Client: My target is a DUF2529 domain-containing protein from Salisediminibacterium, possibly just one domain of it.

Target sequence: MKMFFTQLQGLAKDIEDQEDIIEDAARLLAMSIVSDGSVYWYSEGEMDGIVTQAMTGDDGIPDSKRWSEAHSLSEQDTVVICSKWRDSVSASDVAKRAEEAGATVIGITSAMSVSKDKHDWTTGAELLLVNGVSKGLIPSEDGETRIGTPHLLAGLHVYYTLFFVLRDILDDQMA

Starting minibinder, 65 residues: HKKKRKKSKDNIFYIIEILLQIFFEFKERFRSAGGGSSSSKKRFKKFLKIFQKNMKKLLSKFFFQ

Co-folded model of the target and the binder:
Amino acid sequence: MKMFFTQLQGLAKDIEDQEDIIEDAARLLAMSIVSDGSVYWYSEGEMDGIVTQAMTGDDGIPDSKRWSEAHSLSEQDTVVICSKWRDSVSASDVAKRAEEAGATVIGITSAMSVSKDKHDWTTGAELLLVNGVSKGLIPSEDGETRIGTPHLLAGLHVYYTLFFVLRDILDDQMA
Amino acid sequence: HKKKRKKSKDNIFYIIEILLQIFFEFKERFRSAGGGSSSSKKRFKKFLKIFQKNMKKLLSKFFFQ
């Protein structure tokens, strides 16, 4: 119980250490939004909760749409890829389509390693935000296994940091 | 009273203010990072390309109808 909350504080620190990158990601989103672009969300696994938050929550991001292969991308669009799997083939296909259209790619991913025989889609993202989760946060007593992989919880921390910076950019009155 | 400015995708002054603020924040980040680092220069060049394509869209929207 205490160990898990302590580990969450460590993840929060890892996210705070990305402050500059998160601010840049918010600026890229803001440019798409004010330039009549759309923000397309692609997600995998439990990180789908980030897309639900972005599209349907009270703290949503303007002009958000769920990724669909039927959409015609423009160079004003941003595609946000939310996947803990850095070697996901599907995420790689999305990143490639976005790149071919000239759209901006922002990744929200994990600290998990990539299989040597697989392509890492995160290398093609303009900016990469990392939730800090790789292995389970709580070791077993023998140290052989770990549990507690809060990819969504830490991903939502990344999301909210991004959201508040973006809100400040769009709501800033220049006063 | 200030909430009305949020509906201003058709308001060129709002868009210009946003884009200029974003540009100066990126420029300051490049300057603060030492200006000469290879990593910092690559990030600024990427940003500049993205900024230019969005500025071009703005000009097309409001001046080349």
């Amino acid at each position: 119980m205490k160990m898990f909350f302590t580990q969450l504080q460590g993840l929060a620190k890892d996210i705070e250490d990305q402050e500059d990158i998160i601010e840049d990601a918010a600026r890229l989103l803001a440019m798409s939004i004010v330039s009549d672009g759309s923000v397309y969300w692609y997600s995998e696994g439990e990180m789908d909760g980030i897309v639900t938050q972005a599209m349907t929550g009270d703290d949503g991001i303007p002009d958000s749409k769920r990724w669909s292969e039927a959409h015609s991308l423009s160079e004003q669009d941003t595609v946000v890829i939310c996947s803990k799997w850095r070697d996901s083939v599907s995420a790689s296909d999305v990143a490639k389509r976005a790149e071919e259209a000239g759209a901006t790619v922002i990744g929200i991913t994990s600290a998990m390693s990539v299989s040597k025989d697989k392509h890492d889609w995160t290398t093609g993202a303009e900016l990469l935000l990392v939730n800090g989760v790789s292995k389970g946060l709580i070791p077993s007593e023998d140290g052989e296994t770990r549990i507690g992989t809060p990819h969504l919880l830490a991903g939502l921390h990344v999301y909210y940091t991004l959201f508040f910076v973006l809100r400040d950019i769009l709501d800033d009155q220049m006063a | 009273h200030k909430k009305k400015r949020k509906k201003s995708k058709d308001n060129i002054f709002y868009i210009i203010e946003i884009l200029l603020q974003i540009f100066f924040e990126f420029k300051e980040r490049f300057r603060s990072a030492g200006g000469g680092s290879s990593s910092s220069k690559k990030r600024f060049k990427k940003f500049l390309k993205i900024f230019q394509k969005n500025m071009k869209k703005l000009l097309s929207k409001f001046f080349f109808q």

What is the site like?

Consultant: Two binder helices cover a hydrophobic patch around target L28, M31, V34 and I169, bordered by charged and polar residues. All structures and binding effects here are computed predictions, not experimental findings.

Client: Do the binder swaps Y14L, I22V and K46R together hurt binding?

Consultant: Yes, predicted binding suffers badly. Binder Y14 hydrogen-bonds to the target's L170 backbone, I22 rests on target R27, M31 and I169, and K46 only grazes the surface. The variant has no reliable pose, so the blame cannot be divided.

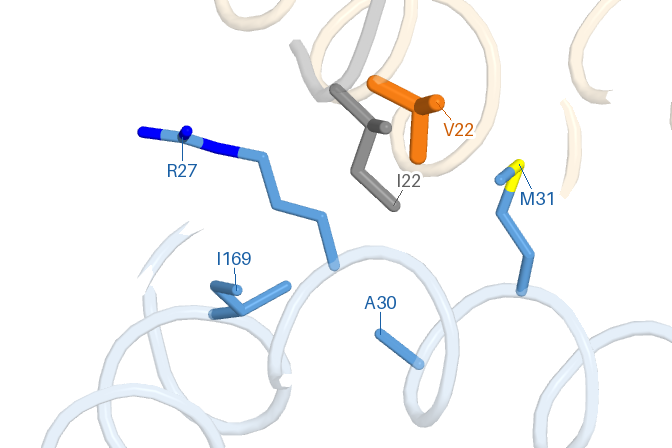
I22V laid onto the earlier pose, with the old side chain gray, the new one orange and target R27, A30, M31 and I169 blue. Dashes in these pictures mark polar contacts in a single prediction; a bond that most other predictions lack is treated as absent in the text.

Client: Is I18F with L19W and E25D favourable?

Consultant: No, it is predicted to be strongly unfavourable. Binder I18 and L19 both touch target V34, while E25 pairs with target R27. No convincing complex forms; the larger rings may crowd the patch, and aspartate may fall short.

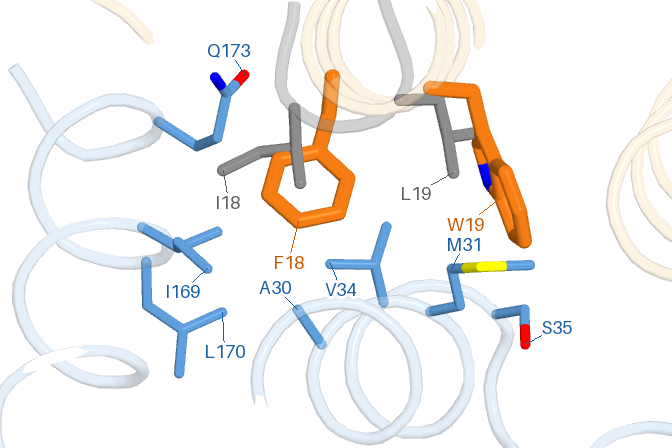
I18F and L19W beside target M31, V34, I169 and L170.

Client: With I15P, L19E and R29N, does the binder hold on differently?

Consultant: Yes, it is expected to lose hold, and its placement becomes uncertain. Proline may distort the first helix beside target V34, glutamate brings charge toward target M31, and asparagine cannot keep the salt bridges to target D20, E23 and D24. Their separate effects are unknown.

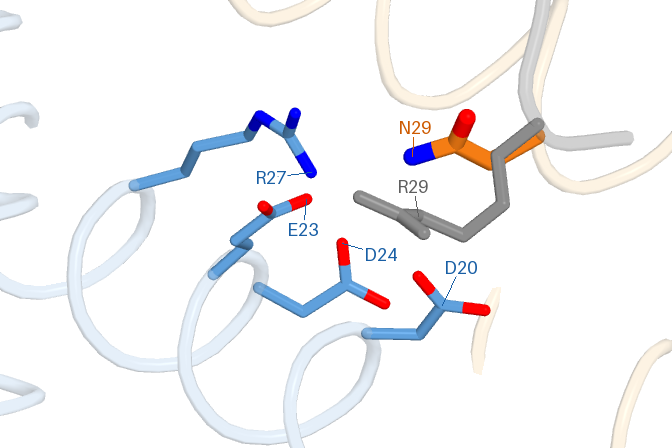
R29N near target D20, E23, D24 and R27.

Client: Do R5G, Q21I and N54V improve or worsen binding?

Consultant: They worsen predicted binding, leaving no dependable pose. Binder R5 touches target Q173, and Q21 has no steady partner. Valine cannot reproduce the hydrogen bond from binder N54 to target S35, which may contribute.

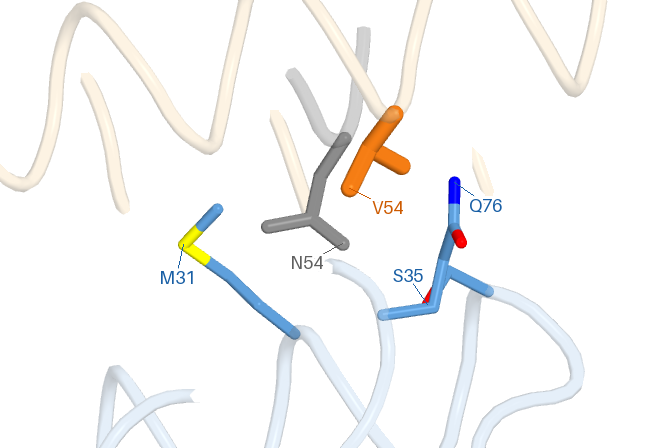
N54V beside target M31, S35 and Q76.

Client: Does the design with K46R, I50V and N54H enhance binding?

Consultant: Yes, predicted binding improves, making this the current lead. Binder H54 touches target M31, S32 and S35 and hydrogen-bonds to Q76 instead of S35, so a polar ring seems to suit this border. Binder R46 bonds to the target's E126 backbone, while the smaller V50 still covers target L28 and M31. No swap earns the credit alone.

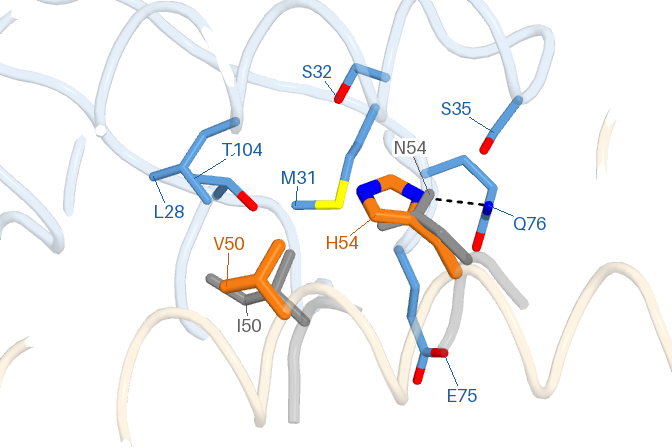
N54H and I50V among target L28, M31, S32, S35 and Q76.

Client: How do F47R and F51L alter the interaction?

Consultant: The modelled interaction is diminished. Binder F47 lies across target R27, L28 and M31; arginine instead reaches target D24 and L127, and the pose shifts. Binder L51 still meets target M31. The new salt bridge to D24 apparently cannot replace the aromatic packing.

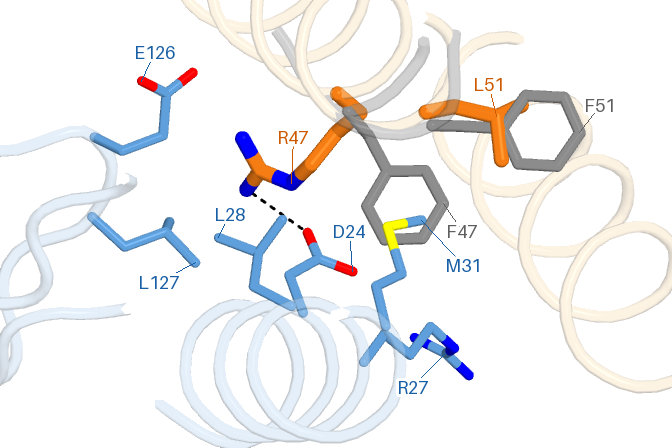
F47R and F51L near target D24, R27, L28, M31 and L127.

Client: Does Y14R hurt binding?

Consultant: No, it is predicted to help, and joins the current lead. The tyrosine only brushes target Q173 and M174, and arginine finds no steady partner, so the contacts do not explain the gain.

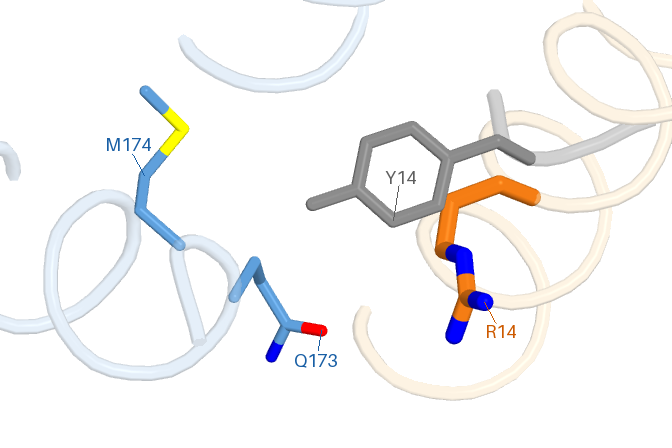
Y14R near target Q173 and M174.

Client: Is E28A a favourable change?

Consultant: It is neutral in the prediction and is not kept. Neither side chain makes lasting contact with the target.

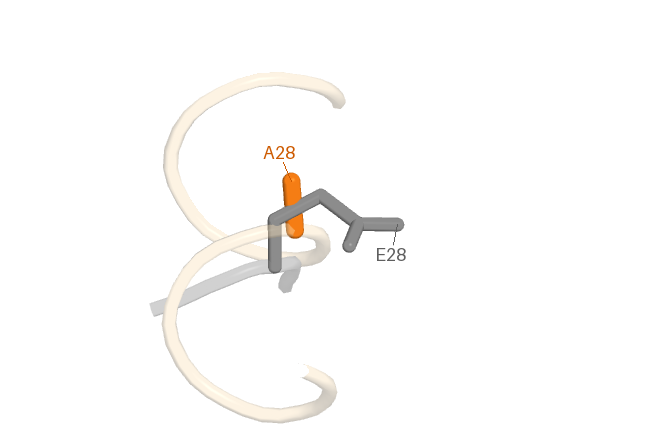
E28A, with no target residue close enough to draw.

Client: If we swap in L19Y and R46K, does the hold change?

Consultant: Yes, the predicted hold weakens. Binder Y19 adds hydrogen bonds to target S35 and the M31 backbone, but binder F47 and V50 lose touch with M31, and K46 gives up arginine's backbone bonds. The losses may outweigh the additions.

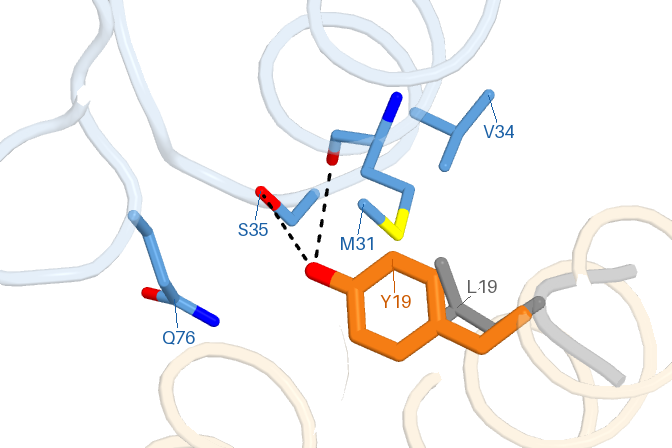
L19Y beside target M31, V34, S35 and Q76.

Client: Does K3L improve or worsen binding?

Consultant: Neither; predicted binding is about the same, so K3 stays. This position near the binder's tip has no steady target contact either way.

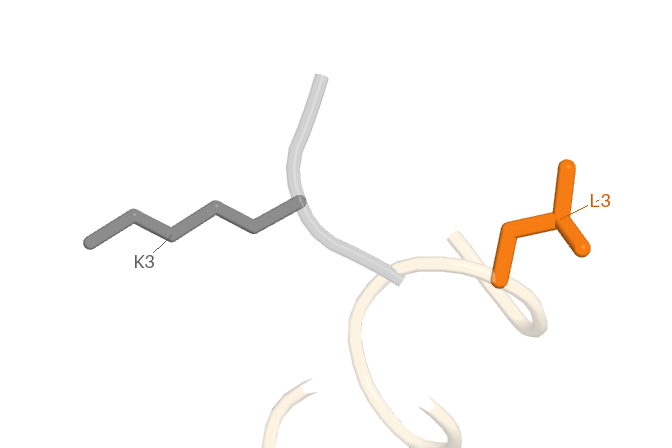
K3L, with the old binder laid onto the new pose and no target residue close enough to draw.

Client: Does the I18L and F51L design enhance binding?

Consultant: No, it sharply reduces predicted binding. In the current lead, I18 meets target V34 and Q173, and F51 meets target M31. Both replacements are hydrophobic, yet no trustworthy pose emerges, suggesting that shape matters too.

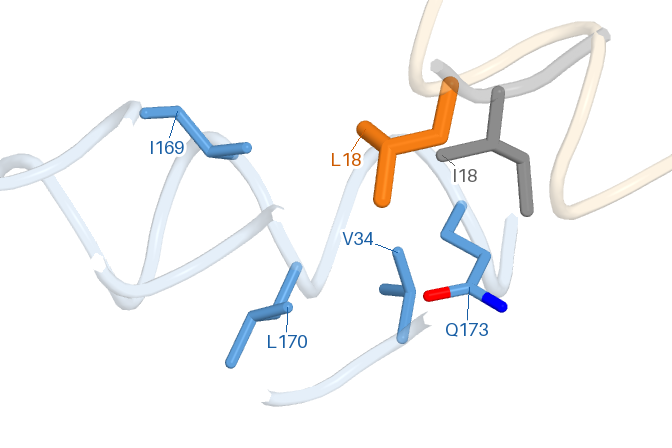
I18L among target V34, I169, L170 and Q173.

Client: How do F47V and F51D affect the interaction?

Consultant: The computed interaction is greatly diminished, with no settled pose. Both phenylalanines cover target M31. Valine offers less surface, and aspartate would probably be costly to bury against methionine.

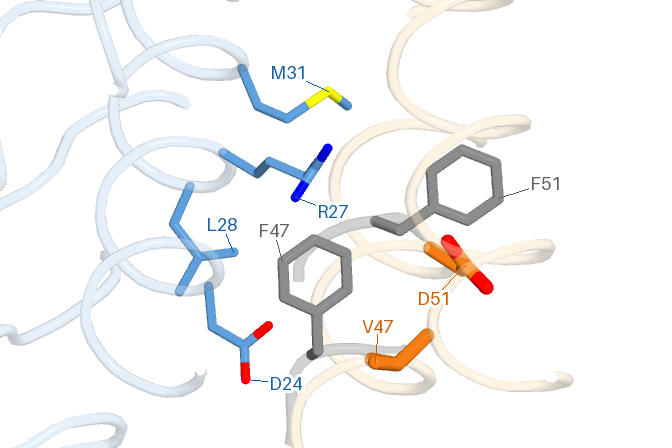
F47V and F51D near target D24, R27, L28 and M31.

Client: Do Q21F and F51M hurt binding?

Consultant: Yes, predicted binding falls steeply. Binder F21 still touches target Q173 and M51 still touches target M31, while binder R29 loses salt bridges to target D20 and D24. These contacts do not clearly explain so large a drop.

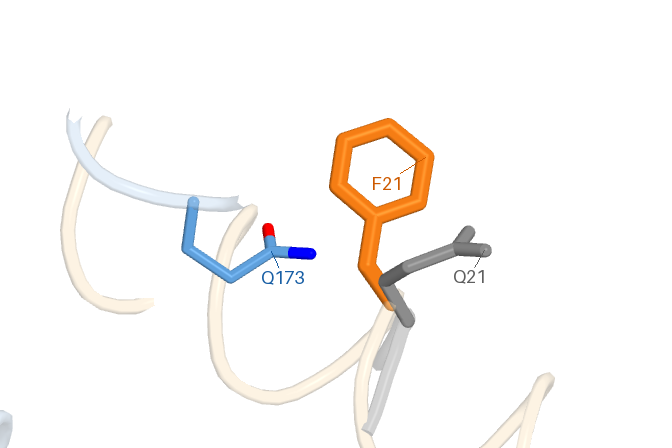
Q21F beside target Q173.

Client: Is R46K favourable by itself?

Consultant: It is predicted to be neutral, so R46 stays. Lysine keeps the contact with target E126 and the backbone bond to A125, though not that to T123. This points to L19Y as the likelier problem in the earlier pair.

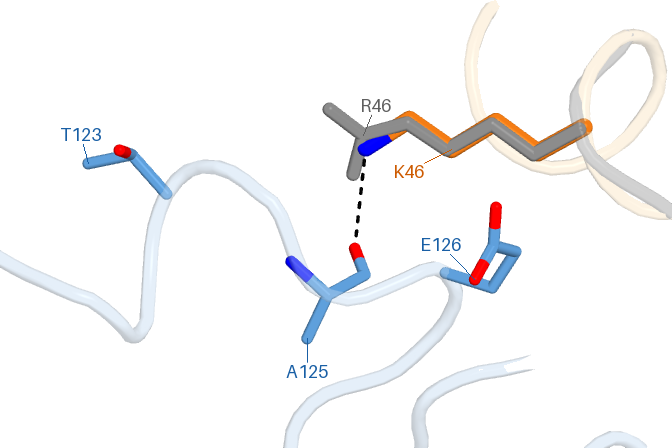
R46K beside target T123, A125 and E126.

Client: With K53Y, does the binder hold on differently?

Consultant: Yes, it is expected to lose much of its hold. Binder K53 hydrogen-bonds to target T104 and the backbone of E75 and G102. Tyrosine yields no reliable pose, probably because a rigid, neutral ring cannot replace a flexible ammonium group among those oxygens.

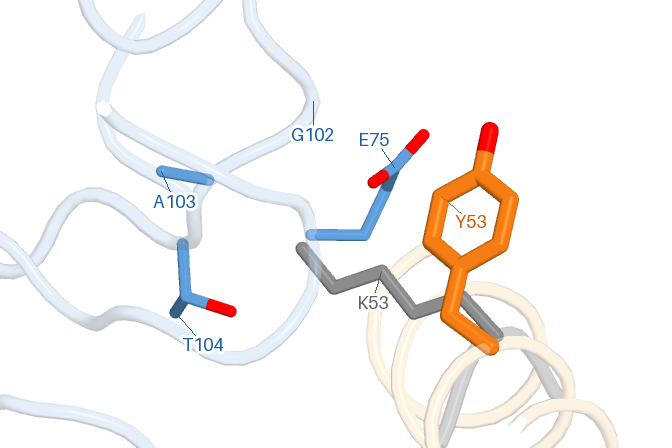
K53Y among target E75, G102, A103 and T104.

Client: Do Q21M and H54D improve or worsen binding?

Consultant: They worsen predicted binding severely, leaving the placement unresolved. Binder Q21 touches target Q173, while H54 spans target M31, S32 and Q76. A short, charged aspartate may suit that border poorly, though neither swap is isolated.

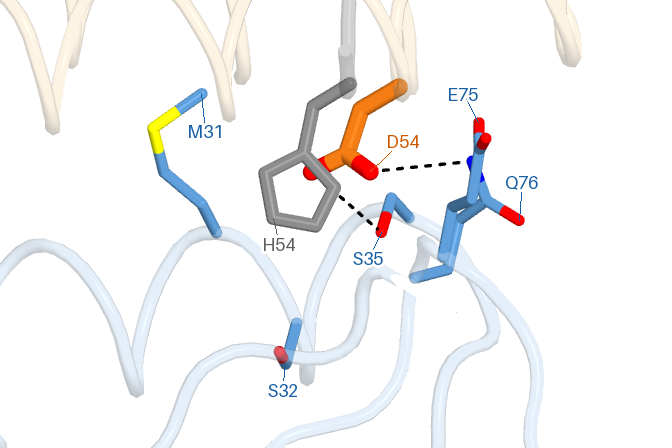
H54D near target M31, S32, S35, E75 and Q76.

Client: Does L19A with I22L enhance binding?

Consultant: No, modelled binding is far weaker, with no credible pose. Alanine probably leaves a gap over target M31 and V34, and leucine's different branching may fit poorly between target R27, M31 and I169.

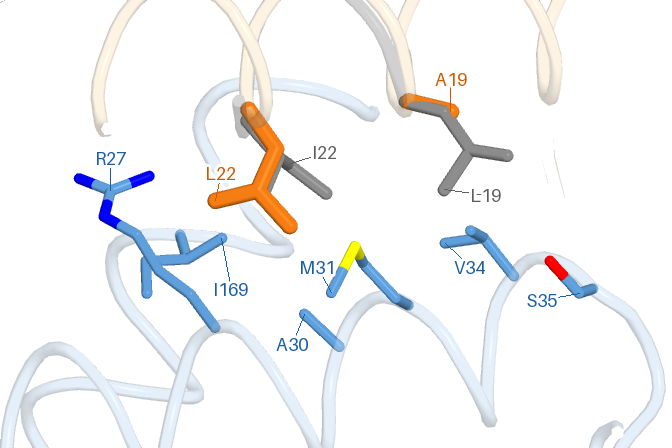
I22L and L19A laid onto the earlier pose, near target R27, M31, V34 and I169.

Client: How do I15V and R29A alter the interaction?

Consultant: The predicted interaction is enhanced, and both enter the current lead. Binder V15 keeps its contact with target V34. Alanine gives up salt bridges to target D20, E23 and D24 but removes a positive charge beside target R27, which binder F26 now touches. Binder R14 also bonds to the target's Q173 backbone. Relieved repulsion may contribute, but the two swaps cannot be separated.

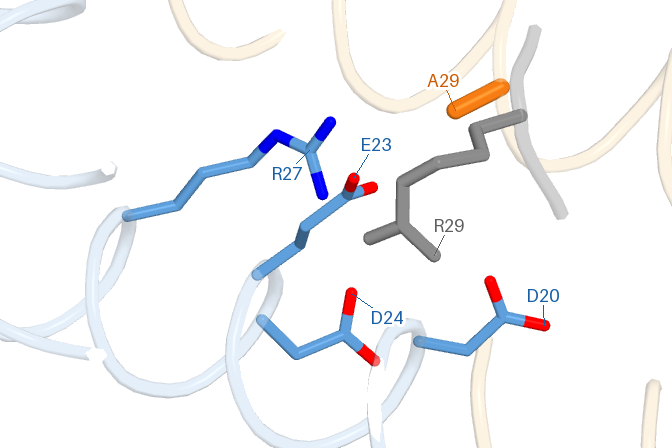
R29A near target D20, E23, D24 and R27.

Client: Which design is best overall?

Consultant: The current lead, carrying Y14R, I15V, R29A, K46R, I50V and N54H. It is predicted to bind far better than the start, with a confidently modelled interface.

Final sequence: HKKKRKKSKDNIFRVIEILLQIFFEFKEAFRSAGGGSSSSKKRFKRFLKVFQKHMKKLLSKFFFQ

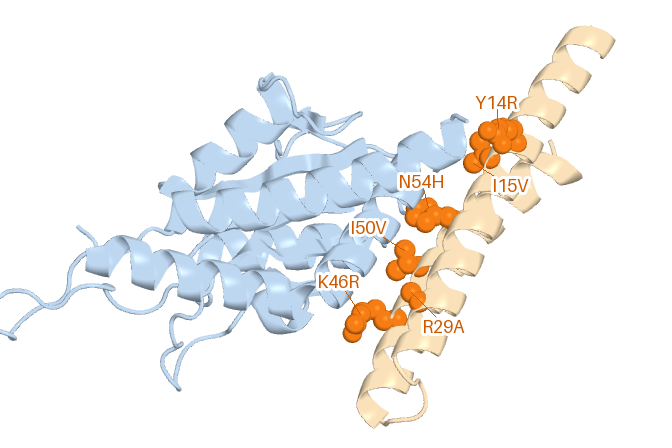
The final complex, with the target pale blue, the binder pale orange and side chains that differ from the start as orange spheres.

Client: What does this target want from a binder?

Consultant: The predictions favour closely fitted hydrophobic cover over target L28, M31, V34 and I169: aliphatic side chains at binder positions 15, 18, 19, 22 and 50, and phenylalanines at 47 and 51. Around it, they favour binder K53 against the target's E75 and G102 backbone, H54 beside target Q76, arginine or lysine at 46 near target E126, and arginine over tyrosine at 14. Alanine at binder 29 suits the neighbourhood of target R27, at least alongside V15.

They argue against tyrosine at 53, charge or extra bulk in the hydrophobic patch, and replacing those two phenylalanines, though much of that evidence comes from combined swaps. Extra hydrogen bonds or salt bridges do not guarantee better predicted binding when packing is lost.